# Reading a minibinder interface on a Cellvibrionales PBP domain protein

The surface this binder covers is a helical stretch and its neighbouring loops on a PBP domain-containing protein from Cellvibrionales, where exposed phenylalanines lie beside arginines. The binder is a 77-residue minibinder that meets it with two helices. All structures and binding effects here come from computation, and none has been measured in a laboratory.

Target, possibly one domain of a larger protein: MPKYLLITLVGLALAWASGVSRAADEQVYILVNAPSSAEVSEDSAKALLRGQRRNWDSGQAATVVLPSRNSINYDKTAEMIFQTSGTIMQRTWFRLVFGGRVNAPKYFDSDEQIVSWINEHEGAVGVVISDTEPNVSGSVQVIPTS

Starting binder: SIEASLRTLALLLQTMRQTARYYRQTEREAERARGAPEAERRRIQQDLEDLRGDLQLLTQILPRQLERMRREAEAAQ

Modelled complex:
């Protein structure tokens, strides 16, 4: 079963990547409110967003912040993080959370809610998709994805 | 810990309730869309199948969580 799941995920990711179209002016931003002032790499932030890591380097548990099923960015975010649909992303998080590996993500219906929550909560990491750089507090790092 | 397990159970029950609400909402959307184009009707049916799968997964998780809590309570004696 695990080898077929891996093969299936890779195949779905390749198909989704080839079929997914972004608006020419939209940009994916990773927002990081890390517990220290040290710069957080894109790869480190993505590991948290994928549930591959539970904690920041400080040992504090990360809080992943994601668009909800009601958000226009639900599937686009799942494509960025897991290269899959929002449904498969949600089931991956169910297994991680209820397997005791990580804390549940916070889900919001809009980028504005995601930005507001991340601005106010140390330890948060999240994703927004916008044509302009989000306006964040001084403690929040904005990582444009390449 | 028993406290963390209680929080996990509460989250599981909340997640099951929310997923059931989405399912019922999507059922109502399907009824309103009976005259809609086939592409829209197919999207709604896919959403129903996805939500049914989510509910099935959560329903399978619940007894495992209850058994974990039972074992933790016995270990605390």

At the start, binder residues T8, L11, L12, T15, L57, L58 and I61 gather around the target's F94 and F98. The binder's D50 and D54 face target T87 and R91, while its Y22 and L51 lie against R69 in a target loop.

Each design makes one or two replacements in the baseline, the best binder so far, and is compared with it. Replaced positions always belong to the binder.

## 1. Position 57

The first design changes L to K at position 57, in helix 2, where the leucine rests against target R91 and F94.

The modelled interaction gets much weaker, and the baseline stays. No reliable bound structure emerges. Lysine probably suits the site poorly because it brings positive charge near R91 and offers F94 less hydrocarbon bulk.

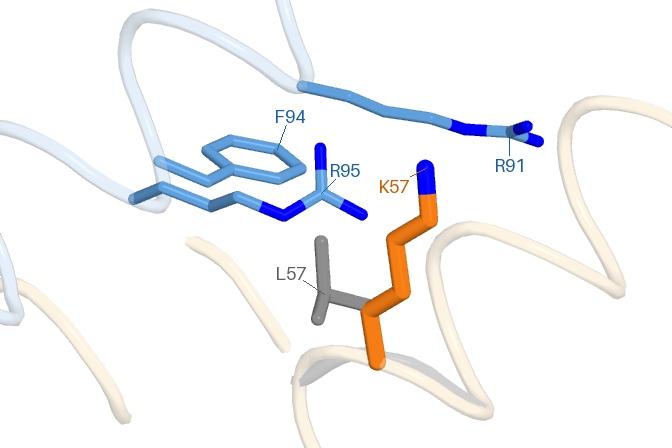
L to K at position 57, overlaid on the earlier pose near R91, F94 and R95, with the old side chain gray, the new one orange and target residues blue. Each close-up shows one of several predicted models, with close polar atoms joined by dashes; a bond that most other predictions lack is treated as absent in the text.

## 2. Positions 10 and 24

Two replacements arrive in helix 1: A to P at position 10 and R to Q at position 24. Neither original residue has a lasting contact with the target.

Predicted affinity rises, and this design becomes the baseline. The new residues also stay clear of the target, although binder L57 now reaches target R95. Proline usually disturbs a helix, so the gain is hard to explain, and it cannot be assigned to either replacement.

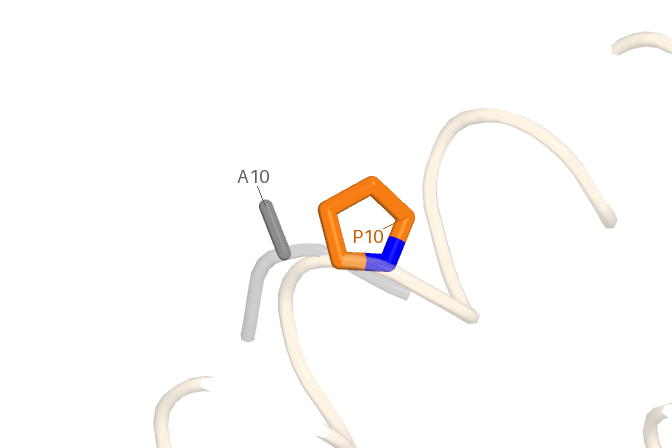
A to P at position 10, with no target residue near enough to show.

## 3. Positions 12 and 54

This design combines L to R at position 12 with D to Y at position 54. L12, in helix 1, touches target F98. D54, in helix 2, forms a salt bridge with target R91 and lies against F94.

The pair is predicted to be very harmful and is dropped. The model cannot place the binder with confidence. Either burying a charge beside F98 or losing the salt bridge could be responsible.

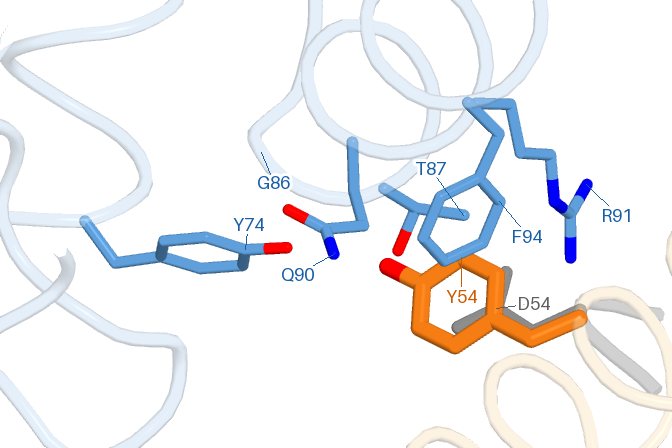
D to Y at position 54, overlaid on the earlier pose among target residues including T87, R91 and F94.

## 4. Positions 11 and 12

Next come L to M at position 11 and L to V at position 12. Both helix 1 leucines sit against target F98.

Predicted affinity falls sharply, leaving the baseline in place, and no dependable pose is found. Both new residues are hydrophobic, which suggests that shape matters around F98. Methionine is more flexible than leucine and valine is shorter, but their effects are not separated here.

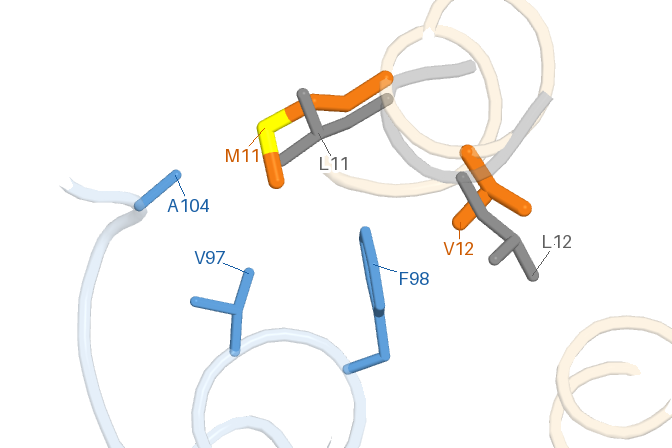
L to M at position 11 and L to V at position 12, overlaid on the earlier pose near target V97, F98 and A104.

## 5. Positions 49 and 58

In helix 2, the replacements are E to A at position 49 and L to R at position 58. E49 only grazes target R91, whereas L58 contacts both F94 and F98.

The modelled interaction becomes far weaker, with no trustworthy pose, and neither replacement is kept. A charge between the aromatic rings is the likelier problem, though losing an acid near R91 may contribute.

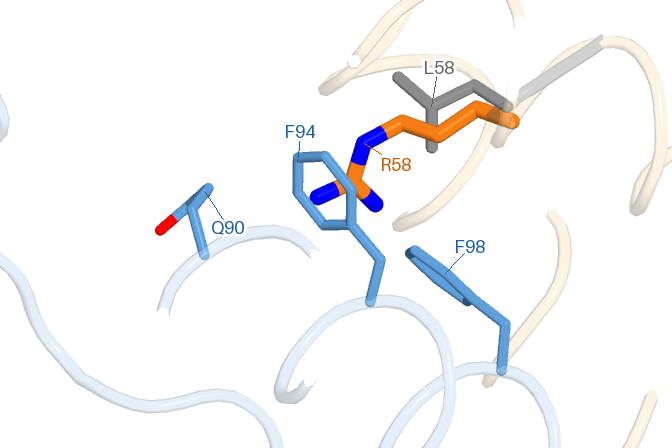
L to R at position 58, overlaid on the earlier pose near target Q90, F94 and F98.

## 6. Position 58

A single replacement, L to D at position 58, changes that same contact with target F94 and F98.

It is predicted to be highly harmful, so the baseline stands. Again the binder finds no convincing placement. Designs with either charge here fare badly, which points to a need for leucine's nonpolar fit.

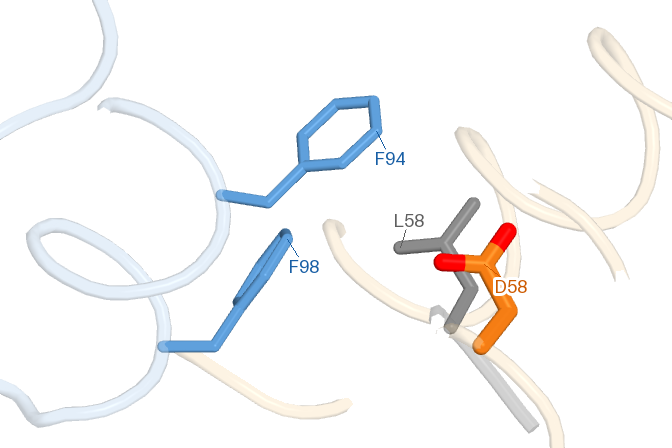
L to D at position 58, overlaid on the earlier pose beside target F94 and F98.

## 7. Position 47

This design makes D to S at position 47, a helix 2 site with no persistent target contact.

The modelled interaction gets stronger, and S47 joins the baseline. The serine brushes target R69. Elsewhere, binder L11 gains contact with target A104, T15 with F98 and Y22 with R69, while L57 loses R95. A small neutral residue may let the binder settle better against the loop, although simple charge attraction would have favored aspartate.

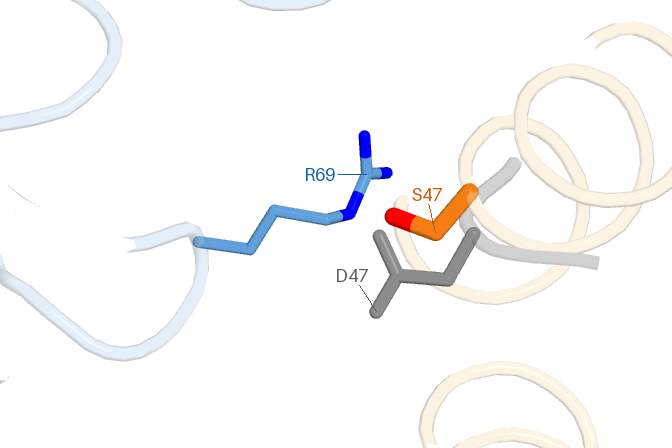
D to S at position 47, beside target R69.

## 8. Positions 26 and 59

The replacements are T to A at position 26, in helix 1, and T to N at position 59, in helix 2. Neither threonine consistently touches the target.

Together they are predicted to be helpful, and both carry forward. The new residues make no steady contacts to explain this. Alanine favors helices more than threonine does, but its share of the gain is unknown.

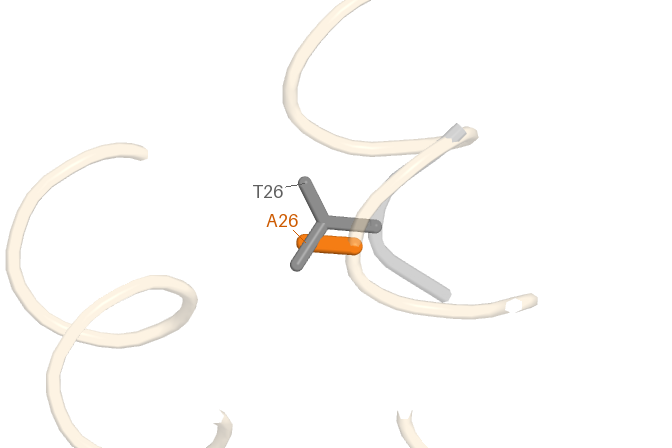
T to A at position 26, with no target residue in drawing range.

## 9. Positions 12 and 19

Helix 1 receives L to D at position 12 and T to N at position 19. L12 leans on target F98, and T19 makes only glancing contact with F94.

Predicted affinity falls steeply, and the baseline is retained. The bound arrangement is unresolved. Every design that replaces L12 has fared this way, suggesting that its fit to F98 matters, but each also carries a second replacement.

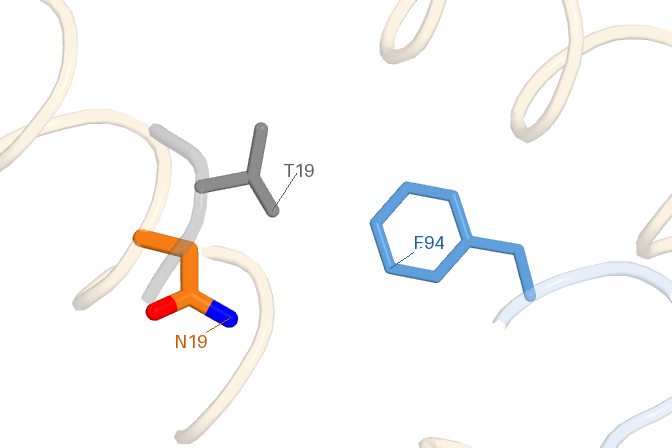
T to N at position 19, overlaid on the earlier pose next to target F94.

## 10. Position 63

Here the replacement is P to A at position 63. The proline sits in helix 2 without any regular target contact.

Predicted affinity rises, making this the new baseline. A63 also stays off the target, and binder T8 loses its contact with F98. The benefit is probably structural: alanine restores a backbone hydrogen-bond donor, which could steady the helix carrying L57, L58 and I61.

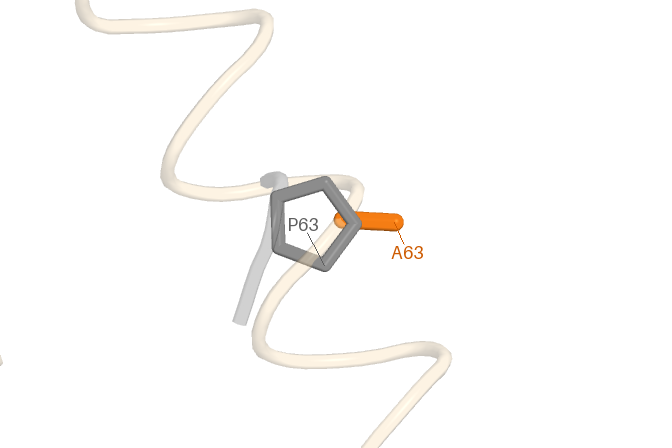
P to A at position 63, with no target residue close enough to appear.

## 11. Positions 51 and 57

This design pairs L to Y at position 51 with L to F at position 57, both in helix 2. L51 touches target R69, and in the current baseline L57 meets R91, F94 and R95.

The modelled interaction gets much weaker, and the pair is discarded. Both rings keep the leucines' partners, and binder I61 gains target F94. However, binder Y22 loses R69, D50 no longer nestles against T87, and a hydrogen bond from binder Q25 to target N70 disappears. The extra bulk may shift the binder enough to loosen these contacts.

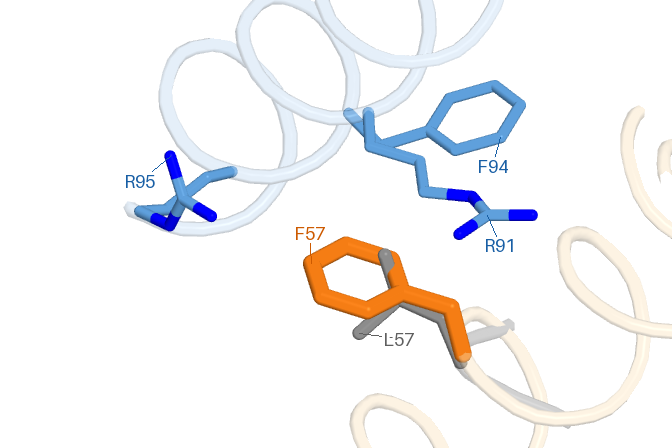
L to F at position 57, among target R91, F94 and R95.

## 12. Position 22

The next replacement is Y to F at position 22, in helix 1, where the tyrosine lies along target R69.

Predicted affinity drops a long way, so Y22 stays. Phenylalanine still touches R69, and the contacts do not explain the loss. Since only the hydroxyl is removed, that group may matter beside this polar loop.

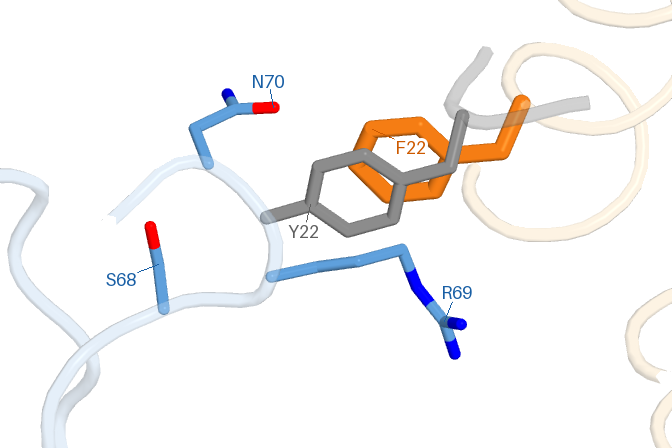
Y to F at position 22, near target S68, R69 and N70.

## 13. Positions 50 and 54

Two helix 2 acids are lengthened: D to E at position 50 and D to E at position 54. D50 touches and hydrogen-bonds to target T87, and has a backbone hydrogen bond with R91. D54 forms a salt bridge with R91 and contacts F94.

The combination is predicted to be very harmful and is not kept. E50 still touches T87 but loses its hydrogen bonds. E54 switches its salt bridge to target R69, hydrogen-bonds to T87, and lies against Q90 and F94. Charge is unchanged, so the longer reach probably upsets the network around R91.

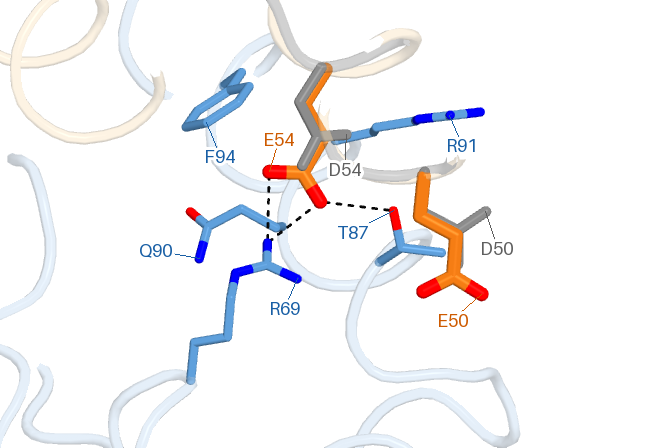
D to E at positions 50 and 54, with target R69, T87, Q90, R91 and F94.

## 14. Position 50

This design makes D to F at position 50, replacing the aspartate that bonds with target T87 and R91.

The modelled interaction weakens greatly, and the baseline holds. F50 touches T87 and preserves the backbone bond with R91, but the hydrogen bond to T87 is gone. Glutamate loses it too, suggesting that the site needs a short side chain able to accept that bond.

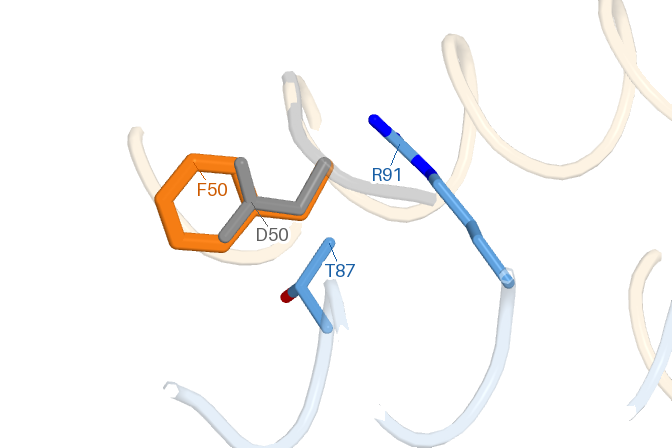
D to F at position 50, beside target T87 and R91.

## 15. Position 57

Now L to F at position 57 is tried alone, where leucine contacts target R91, F94 and R95.

Predicted affinity falls, and L57 remains. The ring keeps F94 and R95 but loses R91, so it probably fits less well than leucine. The loss is milder than in design 11, implying that Y51 adds harm there.

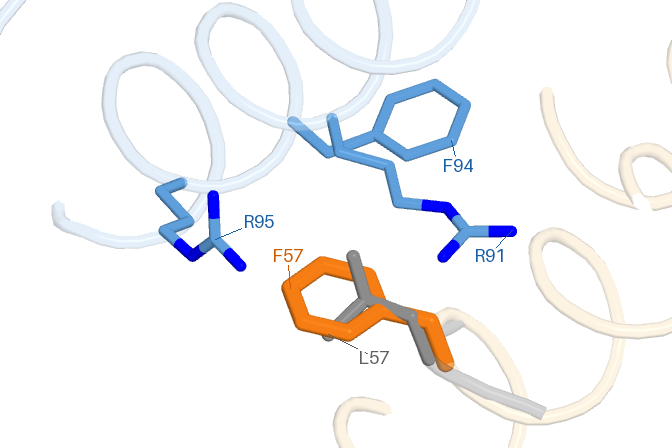
L to F at position 57, shown with target R91, F94 and R95.

## 16. Position 57

The replacement is L to R at position 57, again at the contact with target R91, F94 and R95.

It is predicted to be severely harmful and is set aside. As with lysine, no credible pose results. Repulsion from the target's arginines would explain why both positive residues fare worse than phenylalanine.

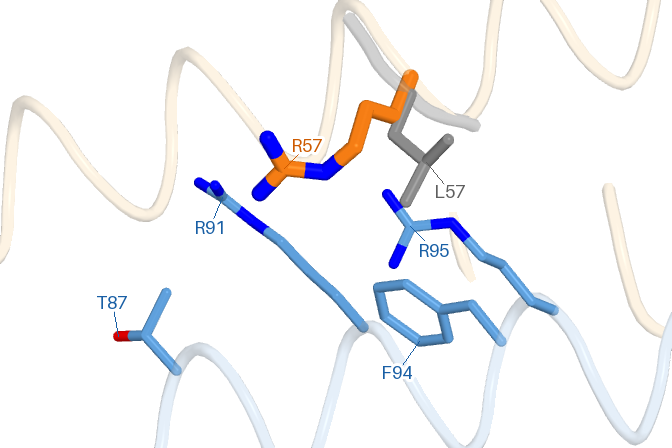
L to R at position 57, overlaid on the earlier pose near target T87, R91, F94 and R95.

## 17. Position 58

This design makes L to Y at position 58, where leucine sits against target F94 and F98.

The modelled interaction gets far weaker, and the baseline is unchanged. The binder's placement is uncertain. Tyrosine is larger and more polar than leucine, and alongside the charged variants it suggests a snug, nonpolar site.

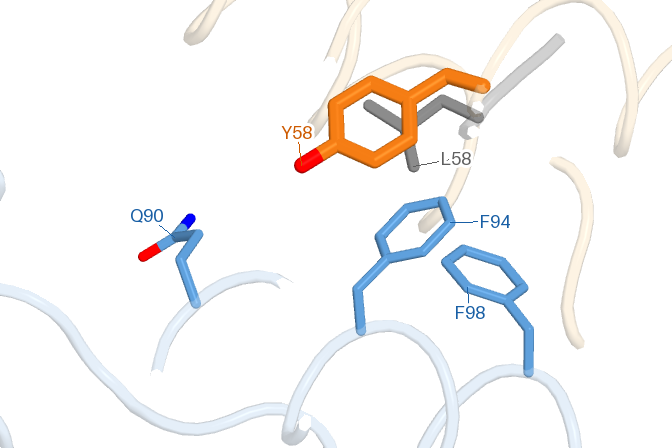
L to Y at position 58, near target Q90, F94 and F98.

## What the predictions favor

Design 10 is the best overall, with a confidently modelled interface and a much higher predicted affinity than the start. It carries P10, Q24, A26, S47, N59 and A63, all at positions that had no steady target contact when replaced.

Final binder: SIEASLRTLPLLLQTMRQTARYYQQAEREAERARGAPEAERRRIQQSLEDLRGDLQLLNQILARQLERMRREAEAAQ

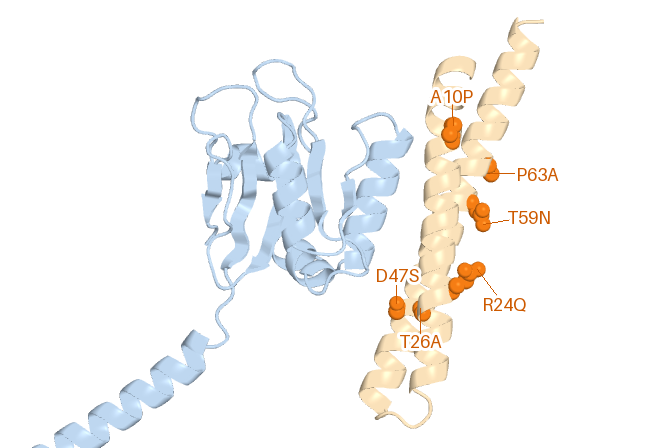
The final complex, with the target pale blue, the binder pale orange and side chains that differ from the start as orange spheres.

The predictions favor a closely fitted nonpolar cover for target F94 and F98, supplied by binder L11, L12, T15, L57, L58 and I61. Leucine outperforms every alternative tried at 57 and 58. The evidence at 11 and 12 comes only from paired replacements, and T15 and I61 are untested.

Beside that patch, they favor short acids: binder D50 for target T87, and D54 for R91, though D54 is never replaced alone. At the target's R69 and N70 loop, the favored binder has tyrosine at 22, leucine at 51, a small neutral serine at 47 and the untested Q25 as a hydrogen-bond partner.

The models argue against charges or large rings at 57 and 58, lengthening both aspartates, and removing the Y22 hydroxyl. The predicted gains come from leaving the central contacts intact and adjusting the helices around them.